The target is a PIN domain-containing protein from Cyanobacteriota.

Target sequence: MDFFSKPYLIYADICCLNRPLDDLQQPRIKLEAEAMIFILEQCQQQKWTLVNSDSIEFEISRNSDSFKKEQLKTILSIATRYLDTNDRIETLASNLIEQGFKLNDAFHLAFSQIYHLDVFLTTDDRLLKKAKKFPNFITIKVENPVIWLMNILQEETDEAN

Starting nanobody, numbered sequentially along the chain: EVQLQASGGGLVQAGGSLRLSCAASGRTSSVKIMAWFRQAPGKEREFVTAISLSLGLTSYTDSVKGRFTISRDNAKNTVYLEMNSLKPEDTAVYYCATSFDNAALRRKTPSSFDYWGQGTQVTVSS

Every structure and binding outcome described here is predicted by computer, and none has been measured.

Round 1. The binder's Lys32, in CDR1, and Arg107, in CDR3, form salt bridges with target Glu34 and Asp23, respectively. Where does a variant with p.Lys32Tyr and p.Arg107Tyr land relative to the starting design?

Prediction: Below it, so the start remains the incumbent, the best design so far. The variant has no reliable placement on the target. Removing two positive charges that face acidic residues is a plausible cause.

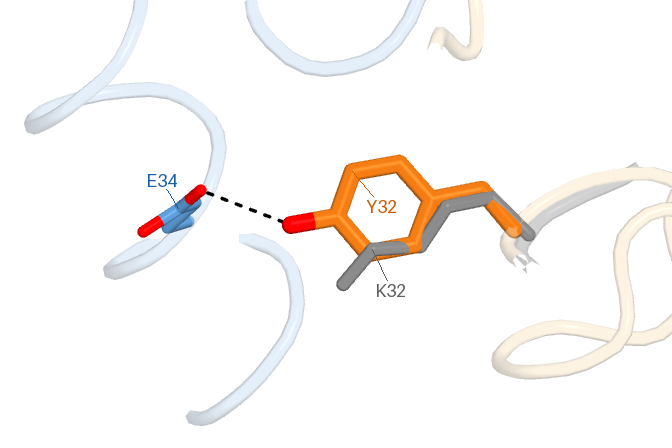
The binder's p.Lys32Tyr beside target Glu34, with the old side chain in gray, the new one in orange and the target's residue in blue. The close-ups each come from a single predicted structure, whose polar contacts are dashed; only those that persist from model to model count as bonds in the text.

Round 2. Ser54, in the binder's CDR2, just grazes target Ile37, Glu41 and Gln44. How does p.Ser54Lys look for binding?

Prediction: Poor; modelled binding deteriorates, and the incumbent stays. No clear binding arrangement emerges. Although lysine could in principle pair with target Glu41, it may be too long or too polar to sit beside Ile37.

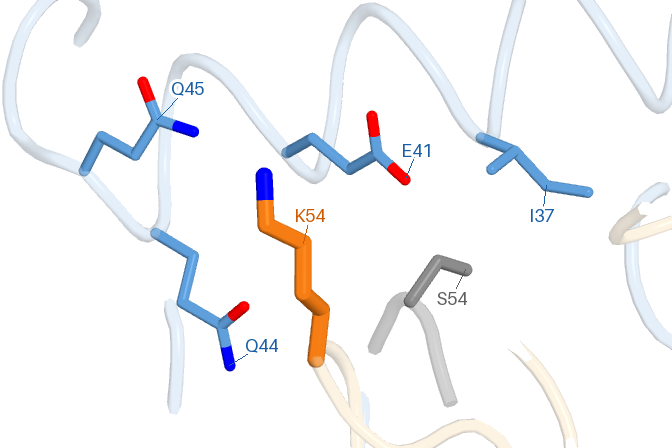
The p.Ser54Lys mutation with target Ile37, Glu41, Gln44 and Gln45.

Round 3. In CDR2, binder Leu55 rests against target Leu40 and Glu41, and binder Gly56 brushes target Thr74, while CDR3's Arg107 pairs with target Asp23. Is a variant with p.Leu55His, p.Gly56Gln and p.Arg107Tyr worse at binding than the incumbent?

Prediction: Yes, it is computed to be worse and is dropped. Its placement is uncertain. Lost hydrophobic packing, a stiffer loop or the missing salt bridge could each be responsible.

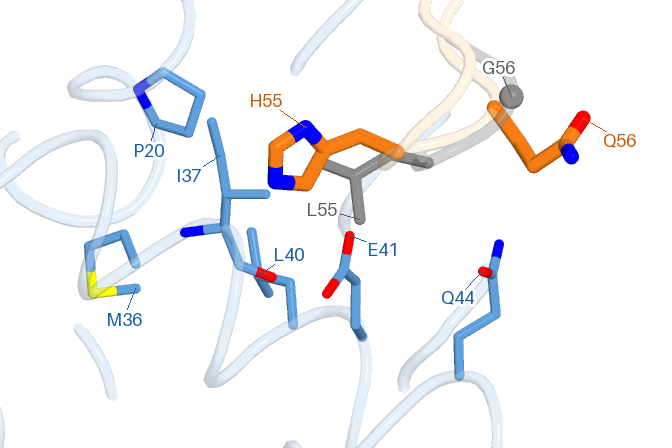
The p.Leu55His and p.Gly56Gln mutations, laid onto the earlier design's pose, near target Pro20, Ile37, Leu40, Glu41 and Gln44.

Round 4. CDR2's Leu57 nestles against target Leu21, Thr74 and Ile75. With p.Leu57Phe, would you call the result a stronger or weaker binder?

Prediction: Weaker in the model, so leucine stays. The variant finds no convincing pose, perhaps because this hydrophobic patch fits a branched side chain better than a broad, rigid ring.

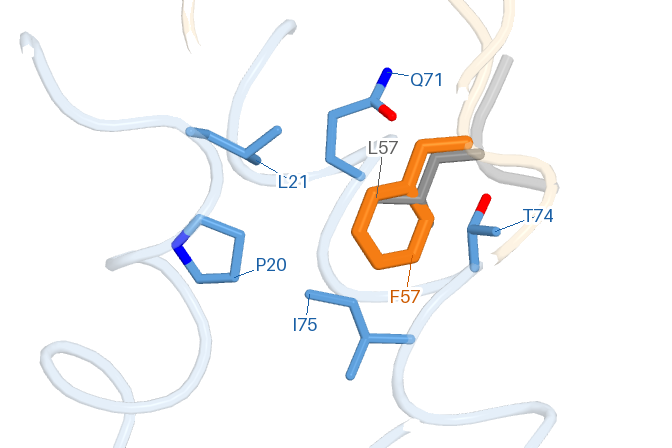
The p.Leu57Phe mutation with target Pro20, Leu21, Gln71, Thr74 and Ile75.

Round 5. CDR2's Ser52 makes no lasting contact with the target. Where does p.Ser52Met land relative to the incumbent?

Prediction: Above it, and the mutation is carried forward. Met52 reaches target Ile37, suggesting that its long, flexible side chain covers a hydrophobic spot beyond serine's reach.

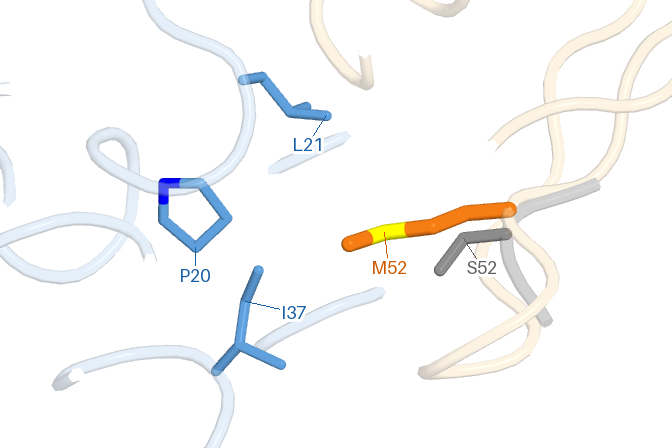
The p.Ser52Met mutation with target Pro20, Leu21 and Ile37.

Round 6. Binder Lys32 still forms its salt bridge with target Glu34. How does p.Lys32Tyr alone look for binding?

Prediction: Unremarkable, with predicted binding about the same, so the incumbent stays. Tyr32 hydrogen-bonds to target Glu34 and leans on Leu24. Elsewhere, the binder gains contacts with target Pro20 but loses others, including Met52's packing and the salt bridge from framework Lys65 to target Glu70. Gains and losses appear to cancel.

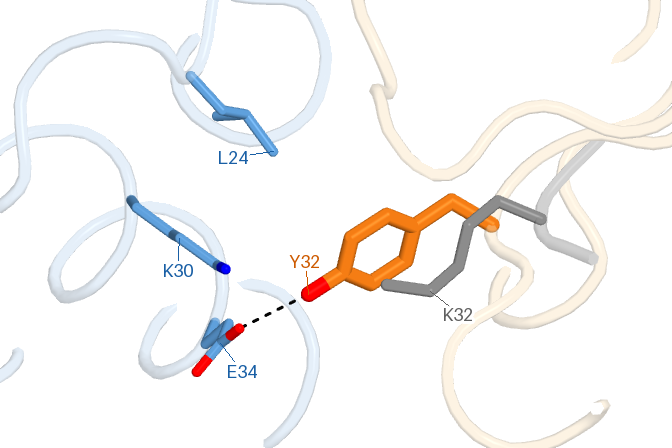
The p.Lys32Tyr mutation with target Leu24, Lys30 and Glu34.

Round 7. Binder Lys32 pairs with target Glu34, and binder Ser54 skims target Ile37, Glu41 and Gln44. Is the combination of p.Lys32Tyr and p.Ser54Ala worse at binding than the incumbent?

Prediction: No, it is expected to bind better, and both mutations are kept. Tyr32 again engages target Leu24 and Glu34, while Ala54 settles against target Ile37. Since tyrosine alone is neutral, alanine appears to make the difference, at least in this pairing. Its methyl group probably suits isoleucine better than a hydroxyl does.

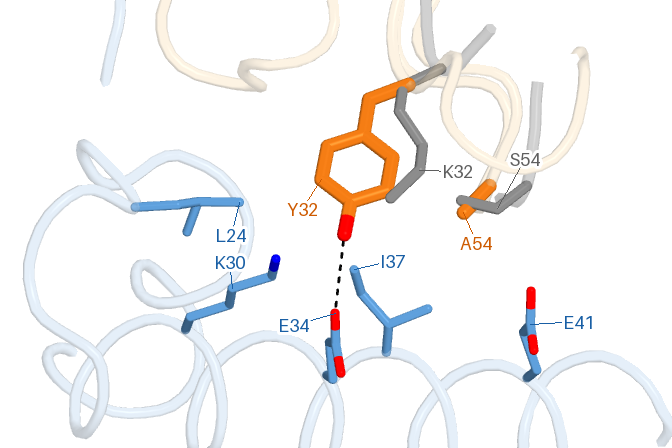
The p.Lys32Tyr and p.Ser54Ala mutations with target Leu24, Lys30, Glu34, Ile37 and Glu41.

Round 8. Binder Ala54 touches target Ile37. In CDR3, Asp101 lies near the similarly charged target Asp23, and Arg106 forms a salt bridge with target Asp65 while resting on Phe67. Would p.Ala54Val, p.Asp101Asn and p.Arg106His together give a stronger or weaker binder?

Prediction: Stronger, as modelled, and this becomes the incumbent. Val54 still meets target Ile37, and Asn101 only brushes target Asp22 and Asp23. His106 lies against target Phe67, Glu70, Gln71 and Thr74, hydrogen-bonding to Glu70 and Thr74. Relief of charge repulsion may contribute, but the mutations' effects cannot be separated here.

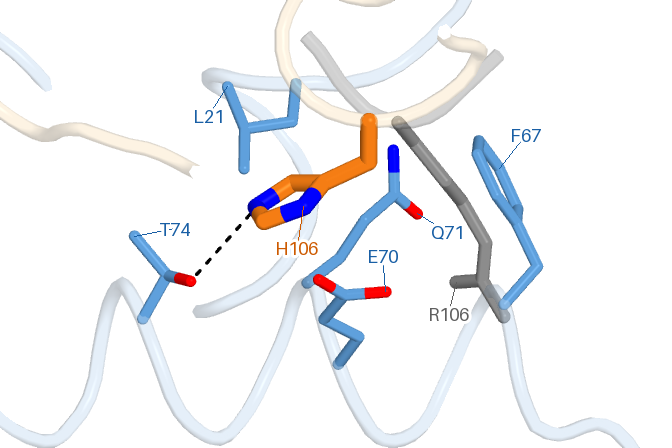
The p.Arg106His mutation, with the old binder laid onto the new pose, beside target Leu21, Phe67, Glu70, Gln71 and Thr74.

Round 9. CDR3's Ala103 lightly touches target Leu21, Asp22, Asp23 and Phe67, and His106 holds the contacts just described. Where does a variant with p.Ala103Gln and p.His106Arg land relative to the incumbent?

Prediction: Above it, and both are adopted. The binder shifts position. Gln103 hydrogen-bonds to the backbone of target Leu21 and Asp22 and rests against Asp23, while Arg106 recovers target Asp65 and Phe67, despite the positive Lys68 nearby. Together they plausibly anchor CDR3 at two sites, although Met52 loses its contact with target Ile37.

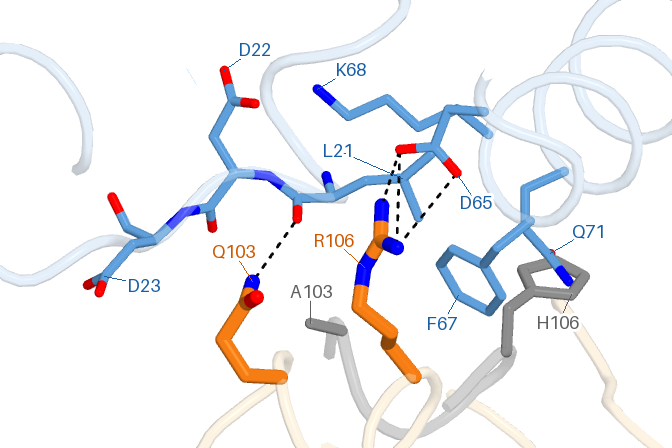
The p.His106Arg and p.Ala103Gln mutations with target Leu21, Asp22, Asp23, Asp65, Phe67 and Lys68.

Round 10. Binder Leu55 now contacts target Pro20 and Leu40, with a backbone hydrogen bond to Gln44, and binder Leu57 sits on target Thr74 and Ile75. How do p.Leu55Asn and p.Leu57Thr together look for binding?

Prediction: Very poor; computed binding deteriorates sharply, and both leucines stay. No dependable pose emerges. The more polar replacements probably cover these largely hydrophobic patches badly.

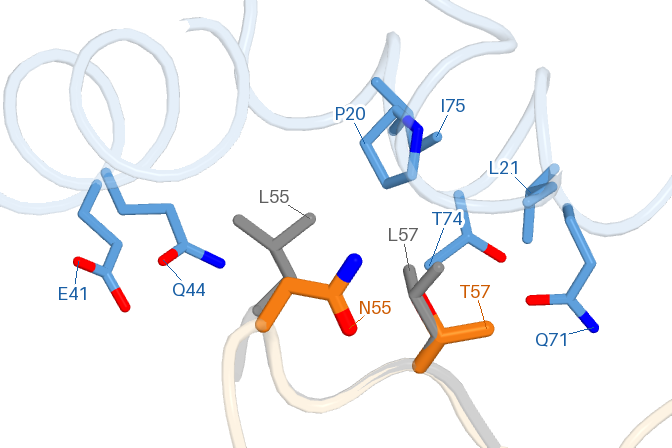
The p.Leu55Asn and p.Leu57Thr mutations, laid onto the earlier design's pose, near target Pro20, Gln44, Thr74 and Ile75.

Round 11. Binder Val54 rests against target Ile37. Is the p.Val54Ala variant worse at binding than the incumbent?

Prediction: No, it is predicted to be better and takes over. Alanine touches the same residue, so the contacts do not explain the gain, though space may be tight. Round 8 may therefore have improved in spite of its valine.

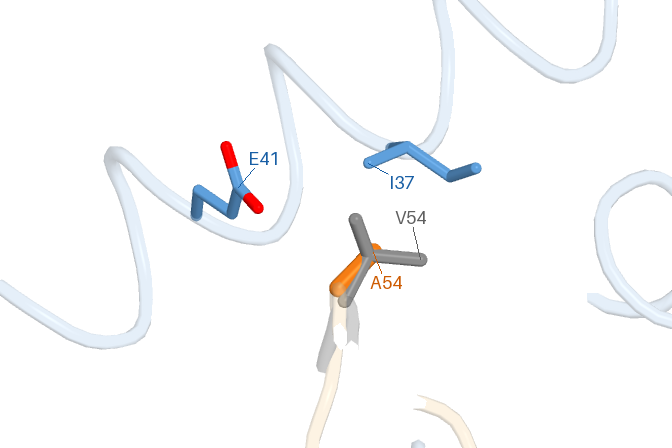
The p.Val54Ala mutation with target Ile37 and Glu41.

Round 12. Binder Ala54 meets target Ile37, binder Asn101 has no consistent partner, and binder Gln103 holds the target's Leu21 to Asp23 stretch. Would p.Ala54Gly, p.Asn101Asp and p.Gln103Asp together give a stronger or weaker binder?

Prediction: Far weaker in the model, and the variant is discarded. It cannot be placed with confidence. The added negative charges probably repel target Asp22 and Asp23, and glycine offers Ile37 no side chain.

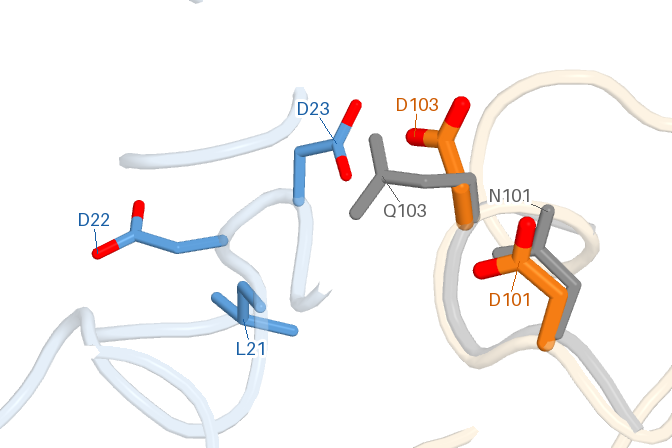
The p.Gln103Asp and p.Asn101Asp mutations, laid onto the earlier design's pose, near target Leu21, Asp22 and Asp23.

Round 13. Binder Arg106 pairs with target Asp65 and lies against Phe67. Where does p.Arg106Leu land relative to the incumbent?

Prediction: Far below it, so arginine stays. Leu106 contacts target Phe67, Glu70 and Gln71 but cannot form the salt bridge. The binder shifts, losing hydrogen bonds from its Thr58 and Asn102 to target Gln71 and Asp22, respectively. Arginine may help set the orientation of the whole interface.

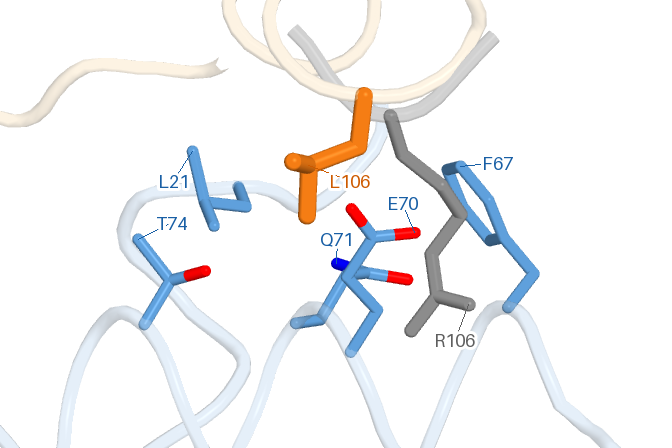
The p.Arg106Leu mutation, with the old binder laid onto the new pose, beside target Leu21, Phe67, Glu70, Gln71 and Thr74.

Round 14. Binder Tyr32 leans on target Leu24, while binder Gln103 bonds to the backbone of target Leu21 and Asp22 and touches Asp23. How do p.Tyr32Ala and p.Gln103Lys together look for binding?

Prediction: Very poor; expected binding falls steeply, and neither is kept. Lys103 gains a salt bridge with target Asp23 but lacks glutamine's bonds to the backbone, and Ala32 makes no stable contact. The new charge pair apparently cannot repay those losses.

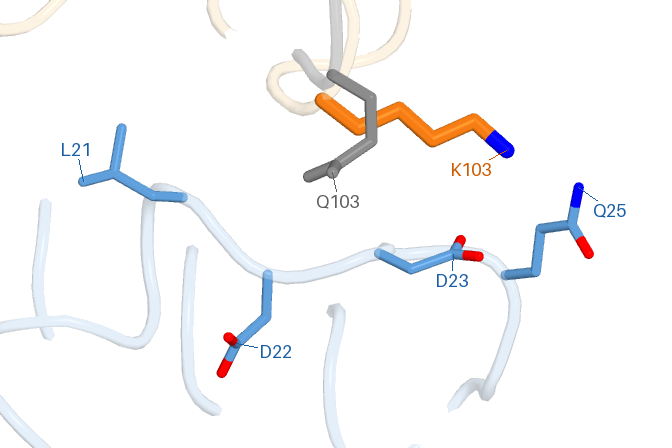
The p.Gln103Lys mutation with target Leu21, Asp22, Asp23 and Gln25.

Round 15. Binder Tyr32 covers target Leu24, and CDR3's Leu105 touches target Phe67. Is a variant with p.Tyr32Ser and p.Leu105Asn worse at binding than the incumbent?

Prediction: Yes, it is computed to be far worse and is dropped. Asn105 still touches target Phe67, but Ser32 has no regular partner, and CDR3 loses its hydrogen bonds to the backbone of target Asp22. Either mutation could cost hydrophobic contact.

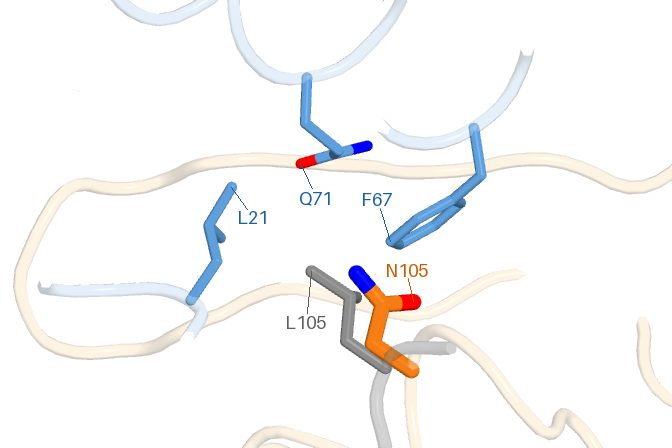
The p.Leu105Asn mutation with target Leu21, Phe67 and Gln71.

Round 16. CDR2's Thr58 hydrogen-bonds through its backbone to target Gln71. With p.Thr58Leu, would you call the result a stronger or weaker binder?

Prediction: Neither; modelled binding is comparable, and threonine stays. Leu58 keeps the bond, and binder Tyr32 regains one to target Glu34. The side chain probably matters little because the backbone makes the contact.

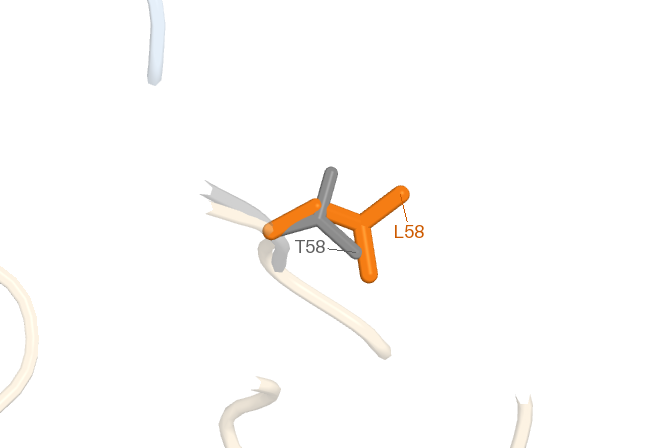
The p.Thr58Leu mutation, with no target residue near enough to be drawn.

Round 17. Binder Arg106 engages target Asp65 and Phe67. Where does p.Arg106Phe land relative to the incumbent?

Prediction: Far below it, and the incumbent stands. The ring spreads across target Leu21, Phe67, Glu70, Gln71 and Thr74, yet the binder shifts and loses the same salt bridge and hydrogen bonds as with leucine. Broader packing seems a poor substitute for them. Histidine also lacks the bridge, but its favorable round includes other mutations that could mask a cost.

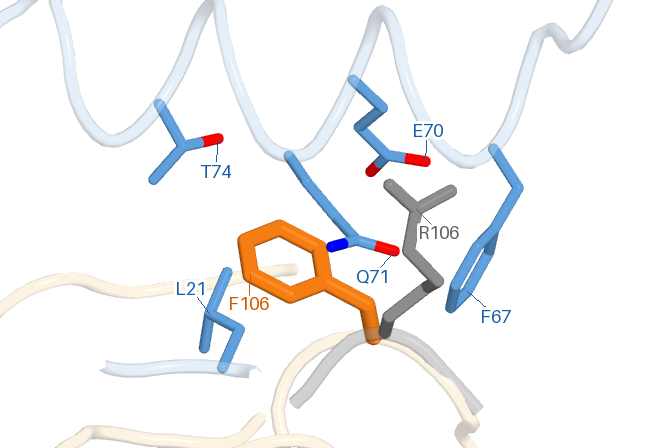
The p.Arg106Phe mutation, with the old binder laid onto the new pose, beside target Leu21, Phe67, Glu70, Gln71 and Thr74.

Round 18. Binder Tyr32 rests on target Leu24. How does p.Tyr32Asn look for binding?

Prediction: Very poor; predicted binding deteriorates greatly, so tyrosine stays. Asn32 makes no persistent contact, and binder Asn102 loses its bond to the backbone of target Asp22. As the alanine and serine variants also suggest, a short side chain probably cannot reach Leu24.

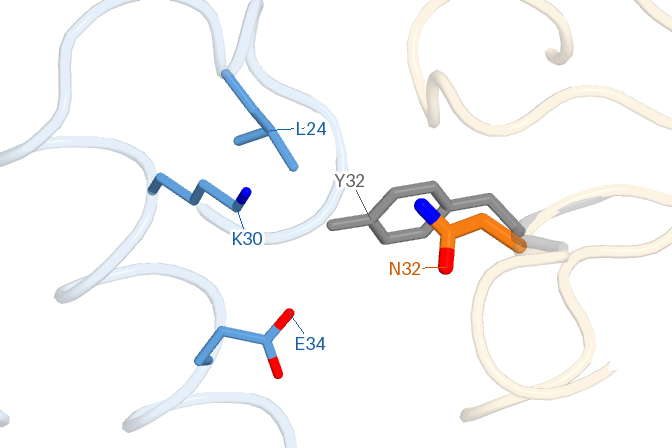
The p.Tyr32Asn mutation with target Leu24, Lys30 and Glu34.

The best design overall is the incumbent from round 11, which differs from the start by p.Lys32Tyr, p.Ser52Met, p.Ser54Ala, p.Asp101Asn and p.Ala103Gln. It is predicted to bind far better than the starting nanobody, with a confidently modelled interface.

Final sequence: EVQLQASGGGLVQAGGSLRLSCAASGRTSSVYIMAWFRQAPGKEREFVTAIMLALGLTSYTDSVKGRFTISRDNAKNTVYLEMNSLKPEDTAVYYCATSFNNQALRRKTPSSFDYWGQGTQVTVSS

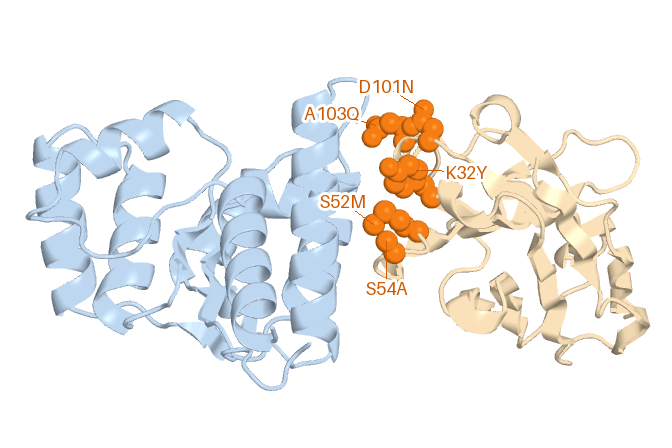
The whole final complex, with the target in pale blue, the binder in pale orange and side chains that differ from the start as orange spheres.

Against this target, the predictions favor closely fitted hydrophobic contacts from CDR1 and CDR2: tyrosine at binder position 32 on target Leu24, a small alanine at 54 on target Ile37, leucine at 55 on target Pro20 and Leu40, and leucine at 57 on target Thr74 and Ile75. Binder position 58 works through its backbone and accepts threonine or leucine. Methionine at 52 helps when introduced, though its contact does not persist in the final design.

In CDR3, they favor neutral amides facing the target's acidic loop. Asn102 bonds to the backbone of target Pro20 and Asp22, Gln103 bonds to that of target Leu21 and Asp22, and Asn101 replaces a nearby negative charge. The binder's Leu105 and Arg106 cover target Phe67, with the arginine also reaching target Asp65.

The predictions disfavor lysine or valine at binder position 54, phenylalanine at 57, short side chains at 32, and leucine or phenylalanine at 106. On the less direct evidence of combined mutations, they also argue against polar replacements for the CDR2 leucines and acidic residues at 101 and 103.